Designing a minibinder against methylmalonyl-CoA epimerase

The surface of methylmalonyl-CoA epimerase that this binder covers is made largely of loops, with pieces of helix and strand among them. It mixes hydrophobic side chains with charged ones and exposed backbone. The binder is a helical protein of 81 residues.

Target: MTIDHVAIVVKDLDATLRFYTETLGFTELYREVIYDQGVEAVGLKAGDSSVELLLPLNETSPVARYRGDAATKLHHTAYRVADIEAALRALKEKGVALIDERPRRGAHGNLIAFLHPKSTGGVLIELCQPSRTRSPE

Starting binder: GEGYLTKEEQEKFLKTIFKNPEILSKFIAYAVKLVGKEEAKIFERFKKLVLSGKEEEARELHNQLKMLFSFYMELFLESRQ

Backbone model:
Amino acid sequence: MTIDHVAIVVKDLDATLRFYTETLGFTELYREVIYDQGVEAVGLKAGDSSVELLLPLNETSPVARYRGDAATKLHHTAYRVADIEAALRALKEKGVALIDERPRRGAHGNLIAFLHPKSTGGVLIELCQPSRTRSPE
Amino acid sequence: GEGYLTKEEQEKFLKTIFKNPEILSKFIAYAVKLVGKEEAKIFERFKKLVLSGKEEEARELHNQLKMLFSFYMELFLESRQ
Repeated sequence: MTIDHVAIVVKDLDATLRFYTETLGFTELYREVIYDQGVEAVGLKAGDSSVELLLPLNETSPVARYRGDAATKLHHTAYRVADIEAALRALKEKGVALIDERPRRGAHGNLIAFLHPKSTGGVLIELCQPSRTRSPE
Repeated sequence: GEGYLTKEEQEKFLKTIFKNPEILSKFIAYAVKLVGKEEAKIFERFKKLVLSGKEEEARELHNQLKMLFSFYMELFLESRQ
């Protein structure tokens, strides 16, 4: 299990993206609208992982409510697993609360599932199994 | 809030709205007023599927968009307290 991405909700995508790309030297990998999370996501390469900047699609988006008035706020971590169904079975056996009972298609064609914050100490955690069919554009 | 339902709480909510068209309609009206145009289309499609008796298709739509549904289900339940 490794870190797939760290997601950060932002207020000003252009300014934040400029800081990460021009000042910190990250490169942009992808952009995707994710209606499930109510965001436009911009992925920045961080080795074999990514930093995801999340712009709320509207002011009632879950991520906008979570961020509040802050300029940016850490939102969730995602962990890469080889077999997400096995990982979920193990977590269920340990009594971990889940948002997702079974894996589903997420952004980029990955299989995903979210743990419920009540079991993680309040942090939203995503498990993901990478898709092998996605190509960069 | 915290602001998502567990899988068990989501299932309880689904059973309620599948049996209660009035509660389904109130939930959808609530969510549609809070979301953007594309999310509103998703919620309206879900309502149409349920009212047409297509529960399995409604469950598939919910399954694909669990964060979206879980969040607004939780928020709707909070608004009724």

All structures here are computed, as is every verdict on whether a swap helps, harms or preserves binding; nothing is measured. Each round starts from the best design so far and is compared with it. Numbered three-letter names belong to the target unless marked as the binder's, and swaps are always in the binder.

Round 1 changes leucine 34 to methionine, glutamate 39 to aspartate and phenylalanine 71 to tryptophan. The leucine rests on Thr60 and hydrogen-bonds to it through its backbone, the glutamate grazes the region around Tyr35, and the phenylalanine lies against Pro62 and Arg65. Together the swaps yield a looser predicted binder. Methionine keeps only the backbone bond, aspartate remains marginal and tryptophan loses Arg65. Poorer packing may be responsible, though no single swap can be blamed.

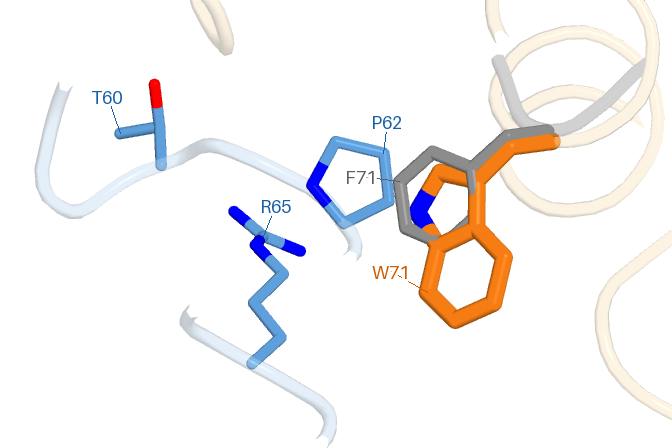
Phenylalanine 71 to tryptophan near Thr60, Pro62 and Arg65, with the old side chain gray, the new one orange and target residues blue. In every panel, a dashed line is a polar contact in that particular model; the text follows the consensus of the predictions, so the two can differ.

Round 2 tries leucine 5 to methionine, in the opening loop, and leucine 75 to valine, in helix 5. The first leucine brushes Ile99 and His116, the second Arg65. The pair is predicted to make the design bind worse. The contacts stay the same and offer no explanation, although valine generally suits helices less well than leucine.

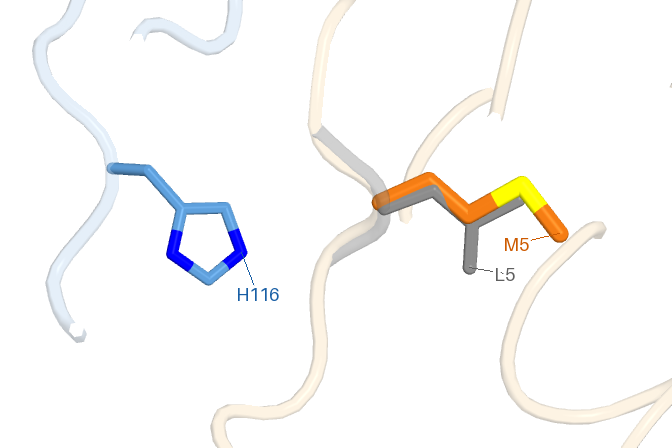
Leucine 5 to methionine beside His116.

Round 3 changes glycine 1 to aspartate, lysine 7 to phenylalanine and glutamine 10 to lysine. Glycine makes no lasting contact. In helix 1, the lysine lies against Leu98 and Glu101 and bonds backbone to backbone with Leu98, while the glutamine hydrogen-bonds to the backbone of Ile99. Carrying these swaps, the modelled complex appears far less stable. It has no reliable arrangement to inspect, but losing the glutamine's bond is one possible cause.

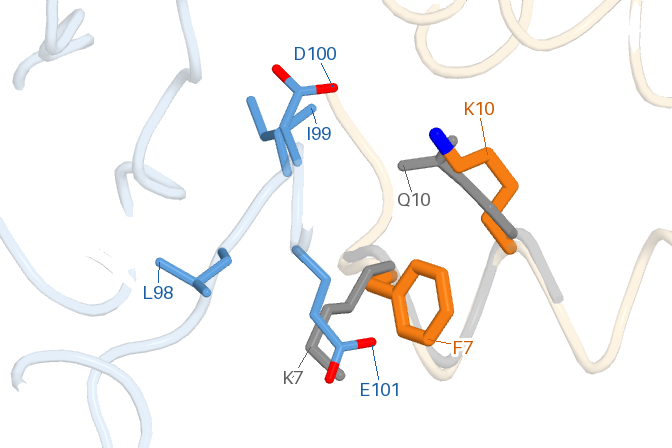
Lysine 7 to phenylalanine and glutamine 10 to lysine, with Leu98, Ile99, Asp100 and Glu101.

Round 4 brings glutamate 39 to glutamine, in helix 3, and asparagine 63 to histidine, in helix 4. The glutamate only skims Tyr35 and its surroundings, and the asparagine hardly reaches Arg102 and Arg104. The thing to know about this pair is that it greatly strengthens the predicted interaction, and both swaps are kept. Glutamine packs on Tyr35 and hydrogen-bonds to its backbone. Histidine lies against both arginines and bonds to Arg102 and the backbone of Pro103, while binder Glu60 gains a salt bridge to Arg102. Glutamine's amide can donate a hydrogen bond where a carboxylate cannot, and histidine offers arginine a flat ring, so either may contribute.

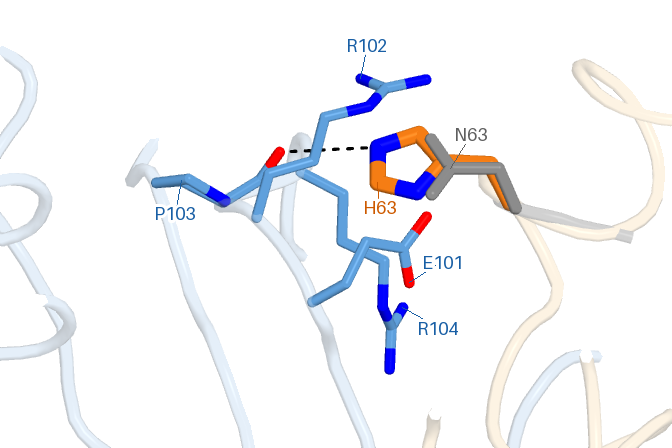
Asparagine 63 to histidine beside Glu101, Arg102, Pro103 and Arg104.

Round 5 changes lysine 66 to proline at the start of helix 5. The lysine touches Ile99, Asp100 and Arg104, forms a salt bridge with Glu101 and makes a backbone hydrogen bond to Asp36. In this variant, predicted recognition of the target improves, and the proline is carried forward. It retains only the packing on Asp100 and Arg104, so its contacts do not explain the gain. Proline often fits well at the beginning of a helix, and it may hold this segment in the shape needed for binding.

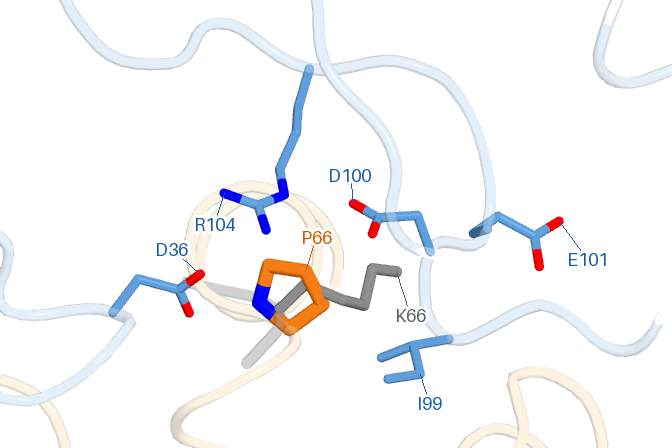
Lysine 66 to proline among Asp36, Ile99, Asp100, Glu101 and Arg104.

Round 6 tests tyrosine 4 to glycine and leucine 68 to tyrosine. Tyrosine 4 packs on Ile99 and Leu124, with its backbone bonded to His116, and leucine 68 holds Asp36 through packing and backbone hydrogen bonds. The swaps yield a much looser predicted binder, with no dependable placement on the target. Glycine removes a ring and loosens the loop, while the new tyrosine could crowd Asp36; either might be enough.

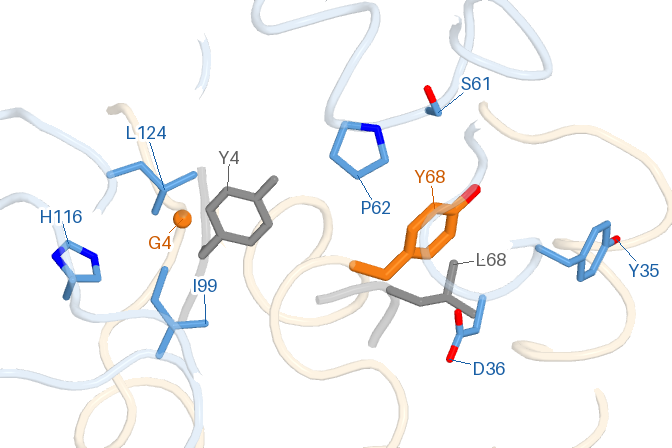
Leucine 68 to tyrosine and tyrosine 4 to glycine, with Asp36, Ile99, His116 and Leu124.

Round 7 combines leucine 5 to asparagine, lysine 7 to aspartate and methionine 67 to leucine. Leucine 5 is peripheral, while the lysine lies along the Leu98 loop and now forms a salt bridge with Glu101. The methionine, in helix 5, packs on Ile99, Phe114, Leu124 and Asp36. The combination is expected to make the design bind far worse, and its position becomes uncertain. Aspartate may be repelled by Asp100 and Glu101, and branched leucine may not fit where flexible methionine does.

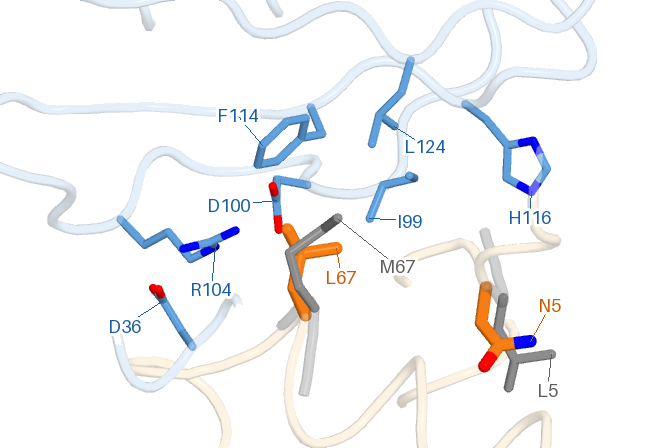
Methionine 67 to leucine and leucine 5 to asparagine, with Ile99, Phe114, His116 and Leu124.

Round 8 changes histidine 63 to tyrosine, leucine 65 to phenylalanine and proline 66 to lysine. The histidine lies on Arg102 and Arg104, the leucine on Asp36, and the proline on Asp100 and Arg104. With these swaps, the computed complex appears less stable. Yet tyrosine keeps the histidine's contacts, phenylalanine adds Tyr35, and lysine recovers its bonds to Asp36 and Glu101. Given round 5, giving up the proline is a likely cost.

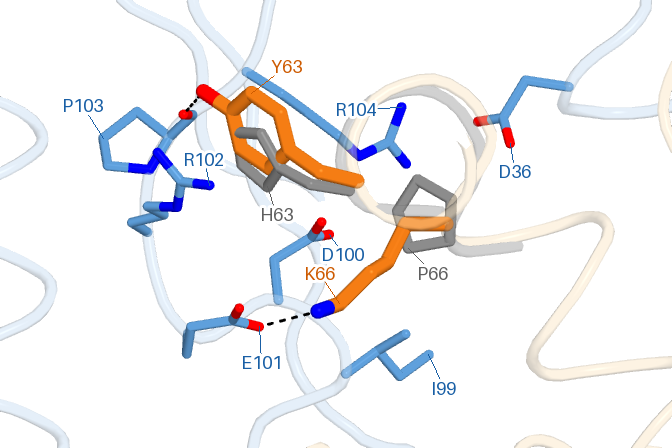
Proline 66 to lysine and histidine 63 to tyrosine, with Asp36, Glu101, Arg102 and Arg104.

Round 9 tries leucine 5 to tyrosine and glutamine 64 to asparagine. The leucine lightly touches Ile99 and His116, and the glutamine just reaches Asp36 and Arg104. The pair sharply weakens the predicted interaction. Both new residues stay marginal, but binder Lys7 loses its packing on Leu98 and binder Glu8 comes close to the like-charged Glu101. The bulkier tyrosine may be displacing its neighbors.

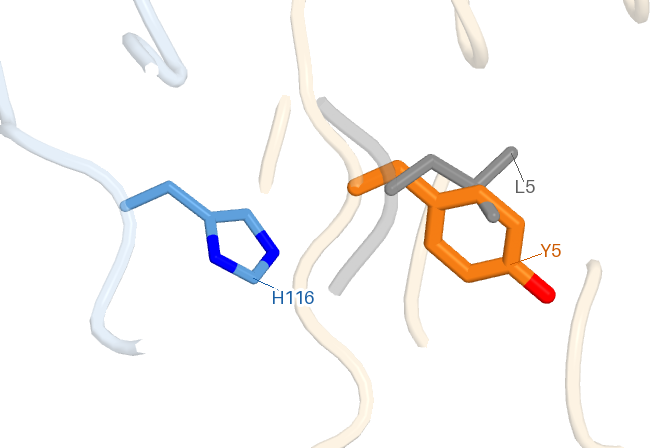
Leucine 5 to tyrosine beside His116.

Round 10 changes glutamate 60 to proline in helix 4, where the glutamate forms the salt bridge with Arg102. Predicted recognition of the target is far poorer, and no trustworthy binding arrangement emerges. Proline removes the charge and may also distort the helix bearing binder His63, and this swap cannot separate those effects.

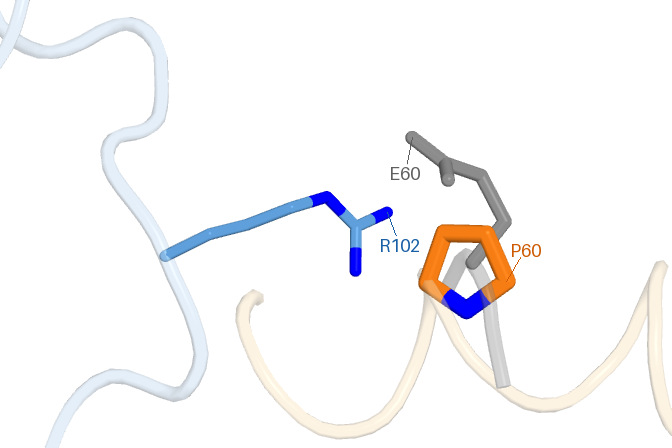
Glutamate 60 to proline near Arg102, with the variant laid onto the earlier design's pose.

Round 11 joins tyrosine 4 to phenylalanine, leucine 5 to tyrosine and leucine 34 to lysine. The old residues meet Ile99, Leu124 and His116, the edge of that same patch, and Thr60, respectively. The swaps yield a far looser predicted binder. Phenylalanine adds packing on His116 and Pro117, tyrosine stays peripheral and lysine holds Thr60. However, the disturbances at binder Lys7 and Glu8 recur from round 9, casting suspicion on the shared tyrosine 5.

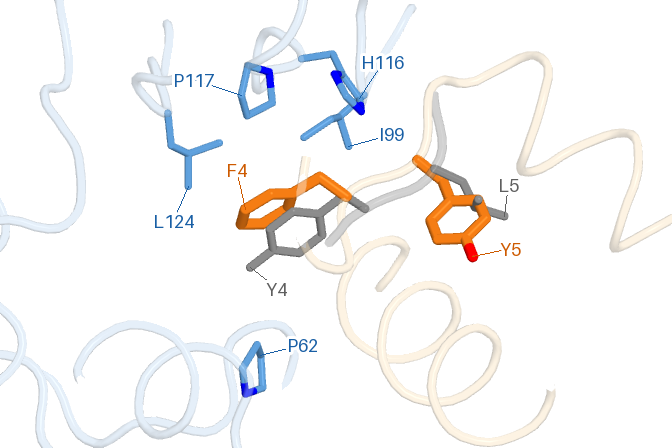
Tyrosine 4 to phenylalanine and leucine 5 to tyrosine, with Ile99, His116, Pro117 and Leu124.

Round 12 changes lysine 7 to tyrosine, leucine 34 to arginine and proline 66 to lysine. These positions engage Leu98 and Glu101, Thr60, and Asp100 and Arg104, respectively. The set is predicted to make the design bind much worse. The binder shifts: tyrosine keeps the Leu98 backbone bond and touches Glu101, but arginine leaves Thr60, lysine 66 makes only glancing contact, and the hold on Tyr35 is lost. Replacing both leucine 34 and the proline may have unseated it.

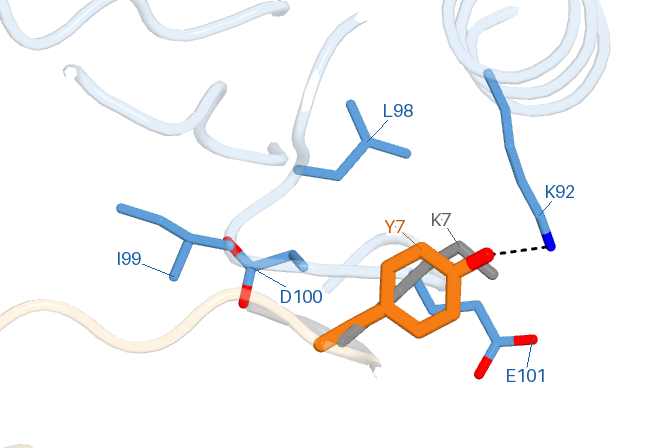
Lysine 7 to tyrosine beside Lys92, Leu98, Asp100 and Glu101.

Round 13 tests glutamate 2 to arginine, lysine 7 to arginine and leucine 65 to methionine. The glutamate rests on His116, Pro117 and Lys118, the lysine pairs with Glu101, and the leucine touches Asp36. Carrying these swaps, the modelled complex appears about as stable as the best design so far, which stays in place. Arginine 2 reaches Tyr66, Pro117 and Leu124 and hydrogen-bonds to His75. Arginine 7 preserves the salt bridge and methionine still meets Asp36, so these positions seem tolerant, unless gains and losses cancel.

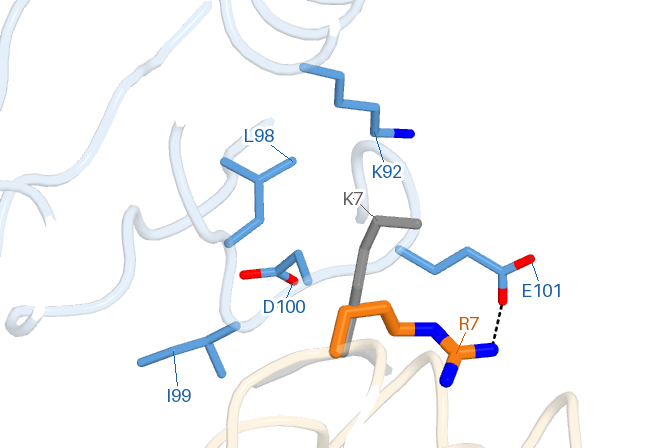
Lysine 7 to arginine beside Lys92, Leu98, Asp100 and Glu101.

Round 14 changes histidine 63 to arginine and methionine 67 to tyrosine. The histidine lies against Arg102 and Arg104 and bonds to the Pro103 backbone, and the methionine reaches Ile99, Phe114 and Leu124. This pair greatly weakens the predicted interaction. Arginine loses Pro103 and Arg104 and puts a positive charge beside Arg102, while tyrosine gains Gln37 but loses Leu124. Repulsion and a poorer hydrophobic fit are both plausible causes.

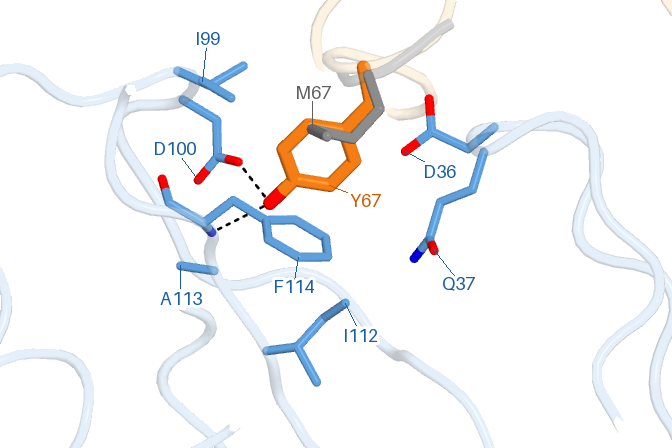
Methionine 67 to tyrosine among Asp36, Gln37, Ile99 and Phe114.

Round 15 tries glutamate 38 to tryptophan and glutamine 39 to arginine. Both old residues pack on Tyr35, and the glutamine also bonds to its backbone. In this variant, computed recognition is much poorer, with no convincing position for the binder. The larger side chains may not fit against this loop.

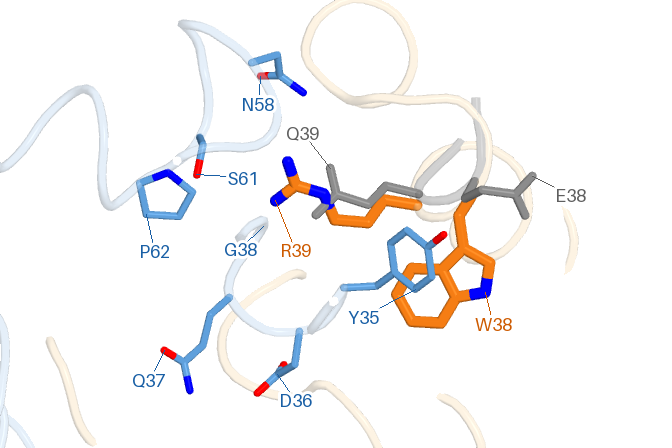
Glutamine 39 to arginine and glutamate 38 to tryptophan near Tyr35, Asp36 and Asn58, with the variant laid onto the earlier design's pose.

Round 16 changes tyrosine 4 to phenylalanine alone. The tyrosine packs on Ile99 and Leu124, with a backbone bond to His116. The swap yields a looser predicted binder. Phenylalanine keeps all these contacts, so the hydroxyl seems to help in a way they do not reveal.

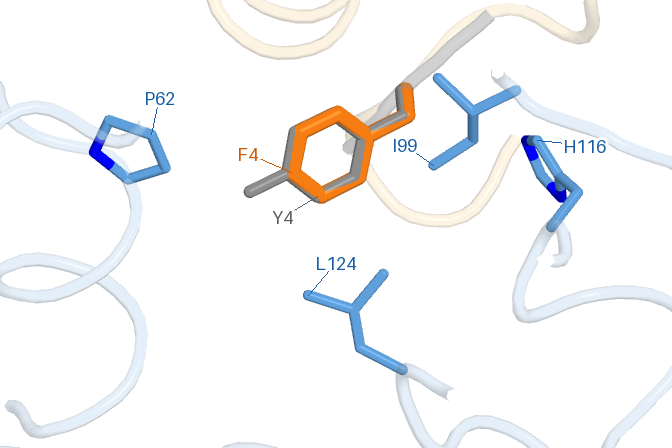
Tyrosine 4 to phenylalanine among Pro62, Ile99, His116 and Leu124.

Round 17 combines glutamate 2 to phenylalanine, lysine 7 to tyrosine and leucine 65 to phenylalanine. The glutamate lies on His116, Pro117 and Lys118, the lysine sits near Lys92 while pairing with Glu101, and the leucine touches Asp36. The set is predicted to make the design bind better, and all its swaps are kept. Phenylalanine 2 settles against Tyr66, His75, Pro117 and Leu124, a patch that plausibly suits a ring. Tyrosine keeps the Leu98 backbone bond and packs on Glu101, giving up both the salt bridge and the like-charge encounter with Lys92. Phenylalanine 65 stays on Asp36. The latter two swaps also appeared in losing variants, so their individual worth remains uncertain.

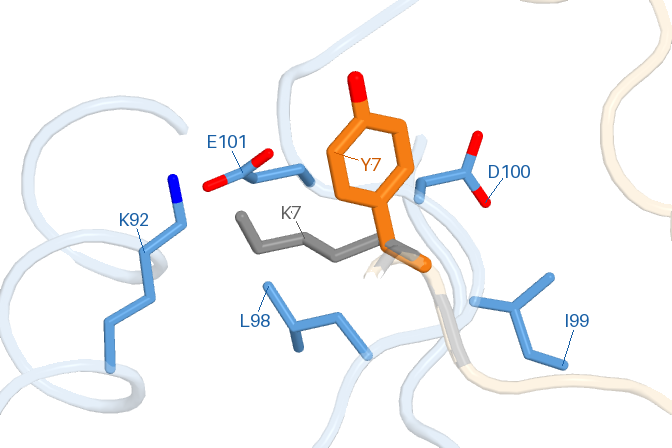
Lysine 7 to tyrosine next to Lys92, Leu98, Asp100 and Glu101.

That design is the best overall, with a confidently modelled interface and far better predicted binding than the start. It carries binder Phe2, Tyr7, Gln39, His63, Phe65 and Pro66.

Final binder: GFGYLTYEEQEKFLKTIFKNPEILSKFIAYAVKLVGKEQAKIFERFKKLVLSGKEEEARELHHQFPMLFSFYMELFLESRQ

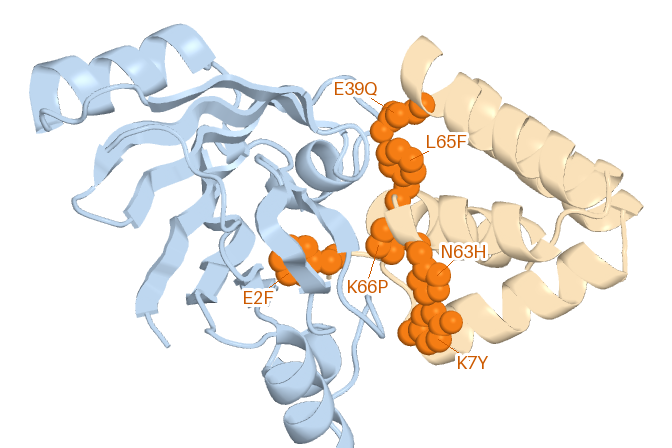
The whole final complex, with the target pale blue, the binder pale orange and side chains that differ from the start shown as orange spheres.

For this target, the predictions favor hydrophobic packing surrounded by well-placed polar contacts. They favor binder Met67 against Ile99, Phe114 and Leu124, with binder Tyr4 and Phe2 supplying rings nearby. Binder Pro66 opens helix 5, where the backbone of positions 67 and 68 holds Asp36 and binder Phe71 covers Pro62 and Arg65. Around these, the favored polar partners are the binder's Gln10 for the Ile99 backbone, its Gln39 for Tyr35, and its Glu60 and His63 for Arg102. Binder positions 7 and 65 appear to accept several large side chains.

The predictions argue most directly against proline at binder position 60 and against losing the hydroxyl at position 4 or the proline at 66. More tentatively, because these swaps came in groups, they discourage positive charge facing Arg102, negative charge facing Glu101, extra bulk beside Tyr35, and replacing binder Leu5, Leu34 or Met67.